User: What is the target?

Advisor: It is an ISLre2 family transposase from Paenibacillus, possibly just one domain of it.

User: Here is its sequence: MSHFTTIMPTMKELEQWIFRKMQEEFASAMKKVLEMLDQQILEQRDRERYRVKEEREASVNTVFGNIRFKRRLYHDRQSGKYVYLLDRMLQFEGRGKVSPYLEETAIVFASQGPSYRDSAKRLEQL

And the starting nanobody: EVQLVESGGGVVQPGGSLRLSCVASRITSSLAAMAWYRQTPGNQRDWLATILFFDFTAYADSVKGRFTVSRDNAKNTVYLQMNSLRPEDTALYYCRDLLNDYWGQGTLVTVSS

Modelled complex:
């Protein structure tokens, strides 16, 4: 750690700080969008078919970082099963803790076997 | 019980256009999250286009730039505008309610000279 980094960041430190701040802002926005979509689902669903059971938190790692958001579990009266309508609509049902976009992006960069600079350049294009 | 009804299919020459419509049988059924699919004999249904809350749209690469999905809430209808049609677009076209997981019966599109 350089003495100058306590007052004046290096270029690398500035890039890292800005990237983290932008990532945090996008993750916050993503959480808001997911919870807004869940609210629209509550209002727009077939109420005769889907009965609200409870609200549960999900935790998922995305290209914007880890996102924690609440969405509702429903009882599907037609099938007798329980379903997260948000997860099903977004094709995320049963995916665990990594979003499809993050998973695909990491596999593509790793599969191309590039230097760390090539990988950083491709990630910046996202 | 909710039923989705597609219409607007028919026979058209290559390079032509068609507009498909999808109407819900009950007013209480929301068209807030809808998608279009197509199916050829012996194959699974292929996703084409989606329209969600807030008019967010997405398209499959095979139709991007040629097909446009839209919604008219006043008419309780979702449309698929298909331009620059090709023979490989010949298929049975379905709409789907992504929110509630309902399917229509399909409308046939045939593209041939």
């Amino acid at each position: 750690m350089s003495h100058f980094t306590t007052i004046m960041p290096t270029m690398k430190e500035l890039e890292q700080w800005i990237f983290r701040k932008m990532q945090e802002e996008f993750a916050s926005a993503m959480k808001k969008v997911l919870e807004m979509l869940d609210q629209q689902i509550l209002e727009q669903r077939d109420r005769e078919r889907y009965r609200v059971k409870e609200e549960r938190e999900a935790s998922v790692n995305t290209v914007f970082g880890n996102i924690r958001f609440k969405r509702r579990l429903y009882h599907d009266r037609q099938s007798g099963k329980y379903v997260y309508l948000l997860d099903r609509m977004l094709q995320f049902e049963g995916r665990g803790k990594v979003s499809p976009y993050l998973e695909e992006t990491a596999i593509v960069f790793a599969s191309q076997g590039p230097s760390y600079r090539d990988s950083a350049k491709r990630l910046e294009q996202l | 019980e909710v039923q989705l009804v597609e219409s607007g299919g028919g026979v058209v020459q290559p390079g032509g256009s068609l507009r498909l419509s999808c109407v819900a049988s009950r007013i209480t059924s929301s068209l807030a999250a809808m998608a279009w699919y197509r199916q050829t004999p012996g194959n699974q249904r292929d996703w084409l286009a989606t329209i969600l809350f807030f008019d967010f749209t997405a398209y499959a690469d095979s139709v991007k730039g040629r097909f446009t999905v839209s919604r008219d809430n006043a008419k309780n209808t979702v449309y698929l505008q298909m331009n620059s049609l090709r023979p490989e677009d010949t298929a049975l076209y379905y709409c789907r309610d992504l929110l509630n997981d309902y399917w229509g019966q399909g409308t046939l599109v045939t593209v041939s000279s």

Where is the site?

Advisor: Numbering each chain sequentially, without an antibody scheme, the site spans the target's helical Met36, Leu37, Gln40, Ile41, Gln44, Arg88 and Met89, plus a charged loop around Asp46 and the adjoining Tyr50. The structures are computed, as is every verdict on whether a change strengthens, weakens or maintains binding. Each round is compared with the template, the best design so far.

User: What happens with serine in place of Asp101 and phenylalanine in place of Tyr102, in the binder's CDR3?

Advisor: Computed binding goes down sharply. In the template, Asp101 rests against the target's Arg88, while Tyr102 hydrogen-bonds to Asp46 and lies against Arg49. The variant cannot be placed reliably, but losing a negative charge near arginine and a hydrogen-bonding hydroxyl could both hurt.

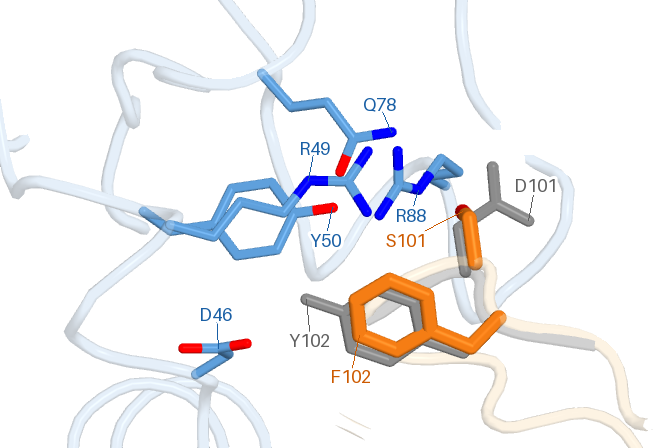
Ser101 and Phe102 overlaid on the template's pose near Asp46, Arg49 and Arg88, with old side chains gray, new ones orange and target residues blue. Throughout, dashed lines are the polar contacts of just the one model drawn; the discussion ignores those that don't recur across predictions.

User: And glycine in place of Ala32, in CDR1, with leucine in place of Asp101?

Advisor: That is predicted to bind worse, and its position is uncertain. Glycine removes the methyl group touching the target's Gln44, and leucine offers Arg88 no opposite charge. Either could be responsible.

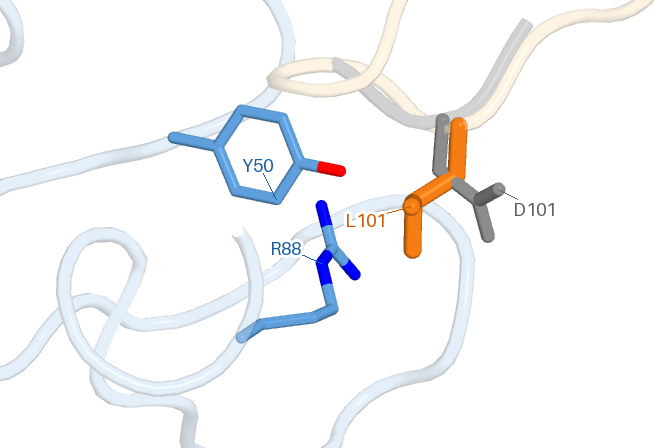
Leucine in place of Asp101, overlaid on the template's pose beside the target's Tyr50 and Arg88.

User: What about arginine in place of Ala33 and alanine in place of Asn100?

Advisor: The pair is predicted to bind much worse, with no dependable pose. Ala33 sits against the target's Met89, where a long, charged residue may not fit. Asn100 touches Arg45, Asp46 and Tyr50, and alanine cannot reproduce its side-chain hydrogen bond to the Asp46 backbone.

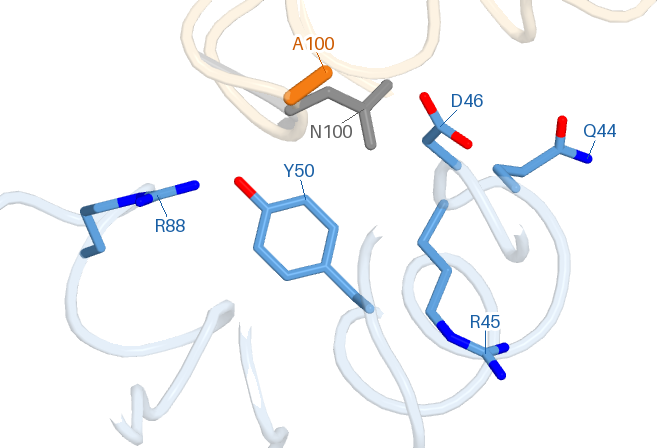
Alanine in place of Asn100, overlaid on the template's pose near the target's Arg45, Asp46 and Tyr50.

User: In CDR2, how about arginine in place of Phe53 and tyrosine in place of Phe54?

Advisor: Computed binding falls a long way. Phe53 covers the target's Leu37, Gln40, Ile41, Gln44 and Met89, and Phe54 covers Met36, Leu37 and Gln40. No clear arrangement emerges for the variant; burying a charge on this largely hydrophobic patch is a plausible cost.

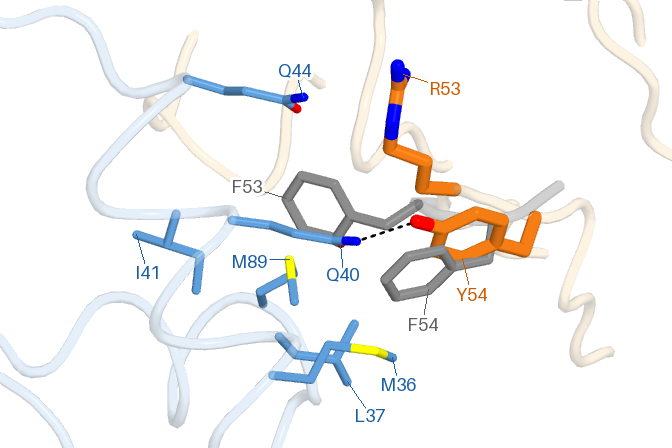
Arg53 and Tyr54 with the target's Met36, Leu37, Gln40, Ile41, Gln44 and Met89.

User: Tyrosine in place of Phe53, with glycine in place of Tyr102?

Advisor: This is predicted to bind far worse, and it has no trustworthy pose. The added hydroxyl may sit badly near the target's Leu37 and Ile41, while glycine gives up the side chain that meets Asp46 and Arg49.

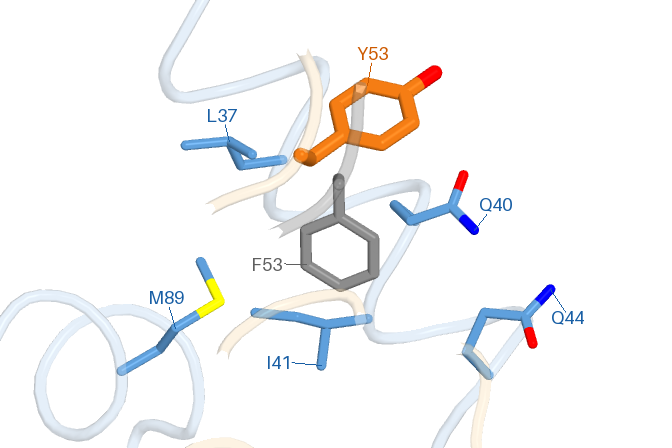
Tyrosine in place of Phe53, with the target's Leu37, Gln40, Ile41 and Met89.

User: Valine in place of Met34, in CDR1, with proline in place of Phe53?

Advisor: Computed binding goes up, and both changes enter the template. Proline keeps contact with the target's Leu37, Gln40 and Met89 but leaves Ile41 and Gln44. Position 34 makes no lasting contact before or after. Elsewhere, the binder's Thr28 reaches Asp46 and its Phe56 reaches Val33, while Ser30 loses a hydrogen bond to Gln44. A compact, rigid proline may let the loops settle differently, though valine could contribute indirectly.

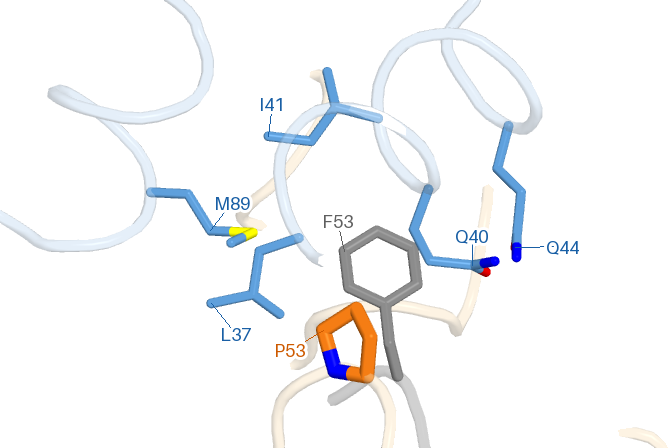
Proline in place of Phe53, with the target's Leu37, Gln40, Ile41, Gln44 and Met89.

User: What does tyrosine do in place of both Phe54 and Phe56, in CDR2?

Advisor: The variant is predicted to bind worse. Tyr54 holds on to the target's Met36 but loses Leu37 and Gln40. Phe56 touches Val33 and Leu126 in the template, whereas Tyr56 has no consistent partner. Together, the more polar rings seem to seat less well on these hydrophobic residues.

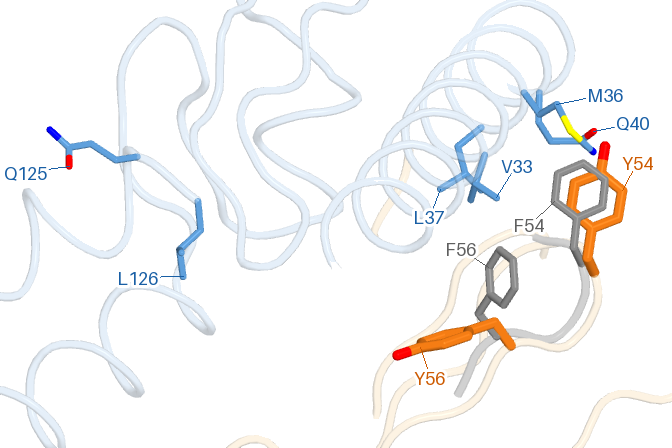
Tyr54 and Tyr56 with the target's Val33, Met36, Leu37, Gln40 and Leu126.

User: And tyrosine in place of Phe54 with methionine in place of Leu98, in CDR3?

Advisor: Computed binding stays about level, and the template is kept. Here Tyr54 retains the target's Met36, Leu37 and Gln40. Leu98 only grazes Arg88 and Met89, while Met98 lies against Gln91. Tyrosine therefore looks tolerable at 54, at least in this pairing.

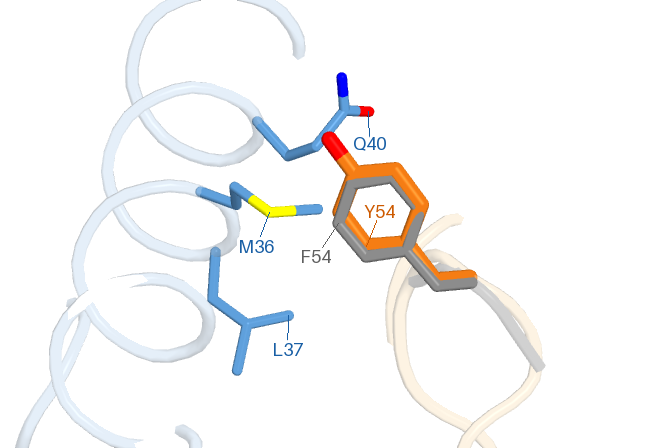
Tyrosine in place of Phe54, with the target's Met36, Leu37 and Gln40.

User: Tyrosine in place of Leu99, in CDR3, with glycine in place of Asp101?

Advisor: Computed binding drops steeply, with no reliable placement. Leu99 nestles among the target's Ile41, Gln44 and Arg45, its backbone hydrogen-bonded to Arg88, and a ring may be too large there. Asp101 only brushes Arg49 and Arg88 in this template, but glycine removes its charge and could loosen the loop.

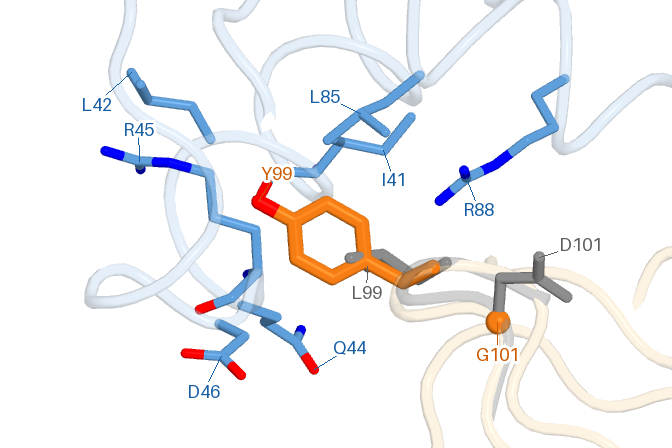
Tyr99 and Gly101 overlaid on the template's pose near the target's Ile41, Gln44, Arg45 and Arg88.

User: In CDR2, what of serine in place of Thr50 and isoleucine in place of Phe56?

Advisor: This design is predicted to bind better and becomes the template. Neither residue at 50 stays in touch with the target. Ile56 just skims Val33 and Leu37, where Phe56 leans on Val33 and Leu126. The contacts do not explain the gain.

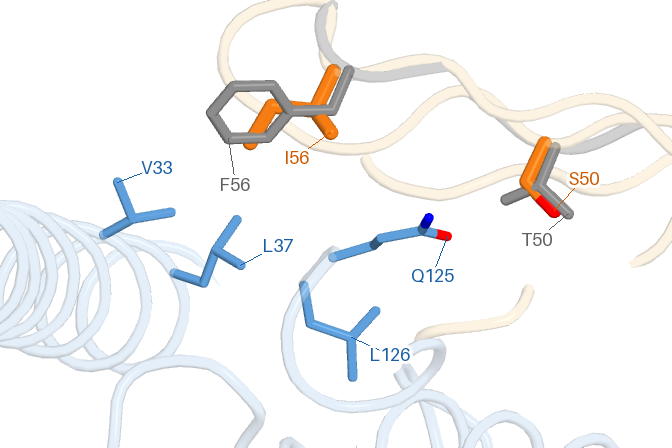
Ser50 and Ile56 with the target's Val33, Leu37 and Leu126.

User: Lysine in place of Thr28, in CDR1, with tryptophan in place of Tyr102?

Advisor: It is predicted to bind much worse, and its pose is unresolved. Both template residues meet the target's Asp46. Lysine might seem to suit that acid, but it is much longer than threonine, and tryptophan lacks tyrosine's hydroxyl.

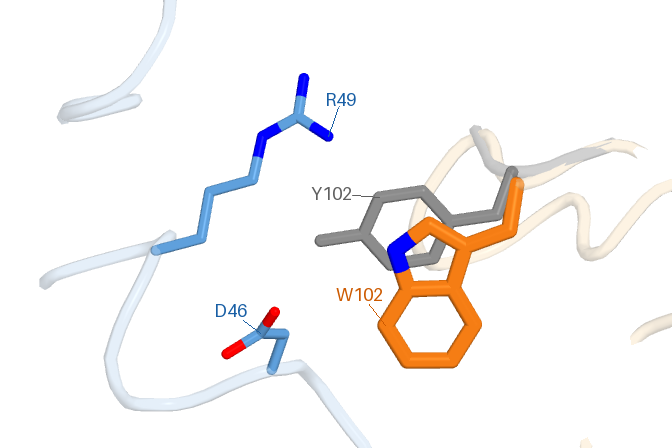
Tryptophan in place of Tyr102, overlaid on the template's pose beside the target's Asp46 and Arg49.

User: What about isoleucine in place of Leu99, alone?

Advisor: Computed binding goes up, so Ile99 joins the template. It keeps leucine's contacts with the target's Ile41, Gln44 and Arg45 and the backbone hydrogen bond to Arg88, and the binder's Ser30 regains its hydrogen bond to Gln44. Branching closer to the backbone may give a better fit at the same size.

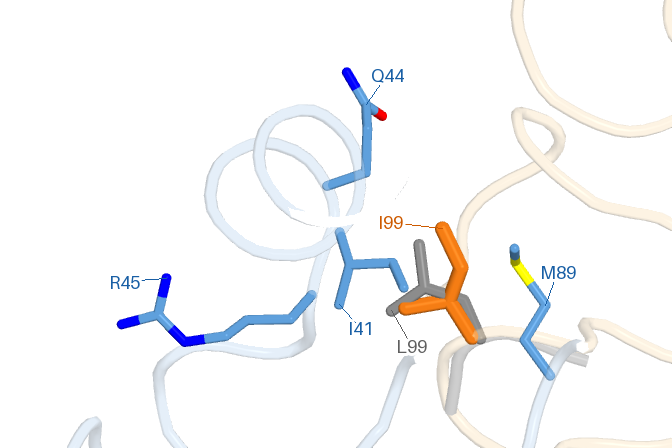
Isoleucine in place of Leu99, with the target's Ile41, Gln44, Arg45 and Met89.

User: And tryptophan in place of Tyr102, alone?

Advisor: That is predicted to bind worse. Tryptophan still touches the target's Asp46 but loses the hydrogen bond to it and the contact with Arg49. The binder's Thr28 also leaves Asp46, and its Arg96 comes near the like-charged Arg88. Tyrosine's hydroxyl and narrower ring appear to suit this charged loop better.

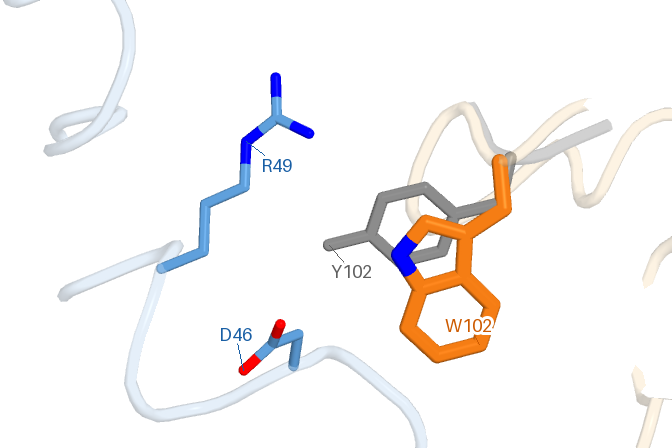
Tryptophan in place of Tyr102, with the target's Asp46 and Arg49.

User: Leucine in place of Ala32, with phenylalanine in place of Asp101?

Advisor: Computed binding goes far down, leaving no credible pose. Leucine may crowd the target's Gln44, which alanine already touches, and phenylalanine puts an uncharged ring where aspartate meets Arg88.

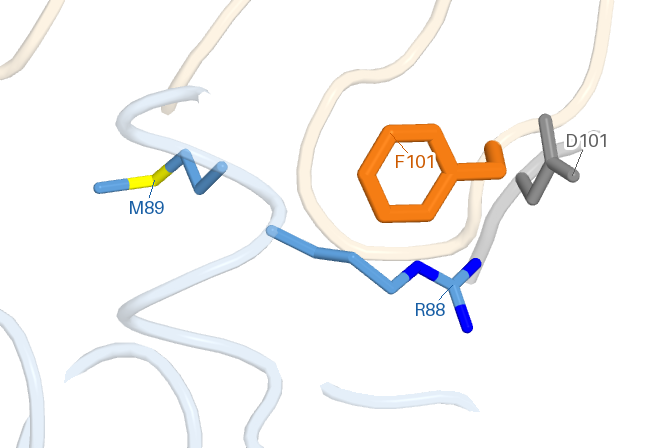
Phenylalanine in place of Asp101, with the target's Arg88 and Met89.

User: Phenylalanine in place of Leu52, in CDR2, with tryptophan in place of Ile99?

Advisor: The result is predicted to bind far worse and cannot be positioned with confidence. Leu52 rests on the target's Met89, and Ile99 fits against Ile41, Gln44 and Arg45. Either larger ring might overfill its space.

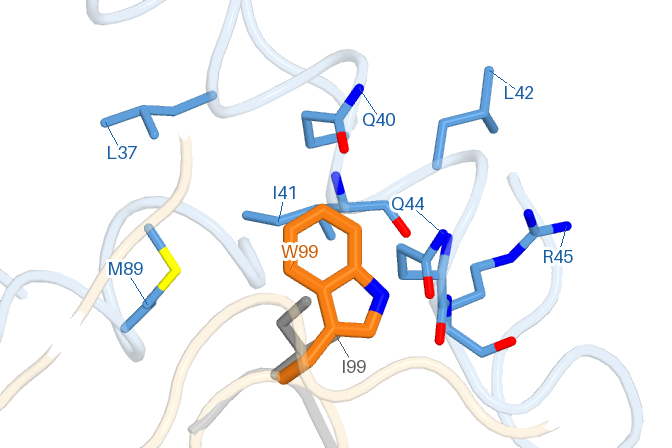
Tryptophan in place of Ile99, overlaid on the template's pose near the target's Ile41, Gln44 and Arg45.

User: And phenylalanine in place of Leu52 with threonine in place of Asp101?

Advisor: Computed binding goes down heavily, again without a settled pose. Crowding at the target's Met89 and the loss of charge beside Arg88 are both possible causes, and this pairing cannot separate them.

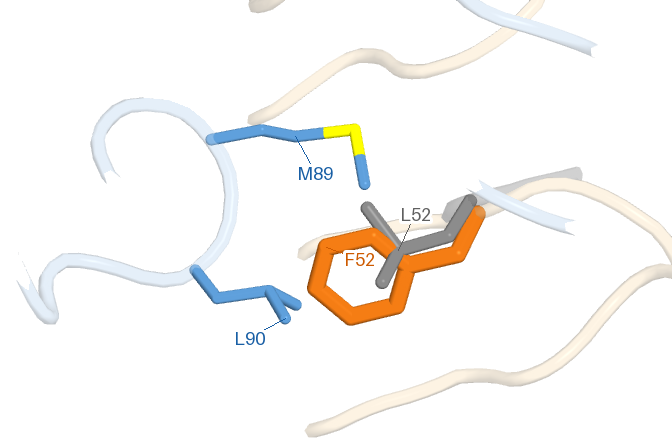
Phenylalanine in place of Leu52, overlaid on the template's pose beside the target's Met89 and Leu90.

User: Which design is best overall?

Advisor: The one carrying Val34, Ser50, Pro53, Ile56 and Ile99. It is predicted to bind far better than the start, with a confidently modelled interface.

Its sequence is: EVQLVESGGGVVQPGGSLRLSCVASRITSSLAAVAWYRQTPGNQRDWLASILPFDITAYADSVKGRFTVSRDNAKNTVYLQMNSLRPEDTALYYCRDLINDYWGQGTLVTVSS

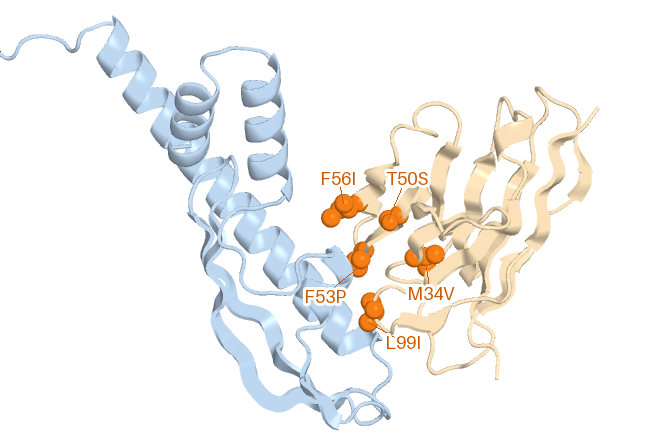
The whole final complex, with the target pale blue, the binder pale orange and side chains that differ from the start as orange spheres.

User: So what does this target want from a binder?

Advisor: The predictions favor compact hydrophobic residues against its helices: Ile99 at the target's Ile41, Gln44 and Arg45, Pro53 at Leu37 and Gln40, Leu52 and Ala33 at Met89, and Ala32 at Gln44. An aromatic ring at binder position 54 covers Met36 and Leu37. For the polar part of the site, they favor Asn100 and Tyr102 hydrogen-bonding to Asp46, Ser30 hydrogen-bonding to Gln44, and Asp101 beside Arg88.

They argue against tryptophan at 102 and, more tentatively, against extra bulk at 32, 33, 52 and 99, arginine or tyrosine at 53, and removing the acid at 101. Only the preferences for isoleucine over leucine at 99 and tyrosine over tryptophan at 102 rest on single changes; the others are inferred from pairs and modelled contacts.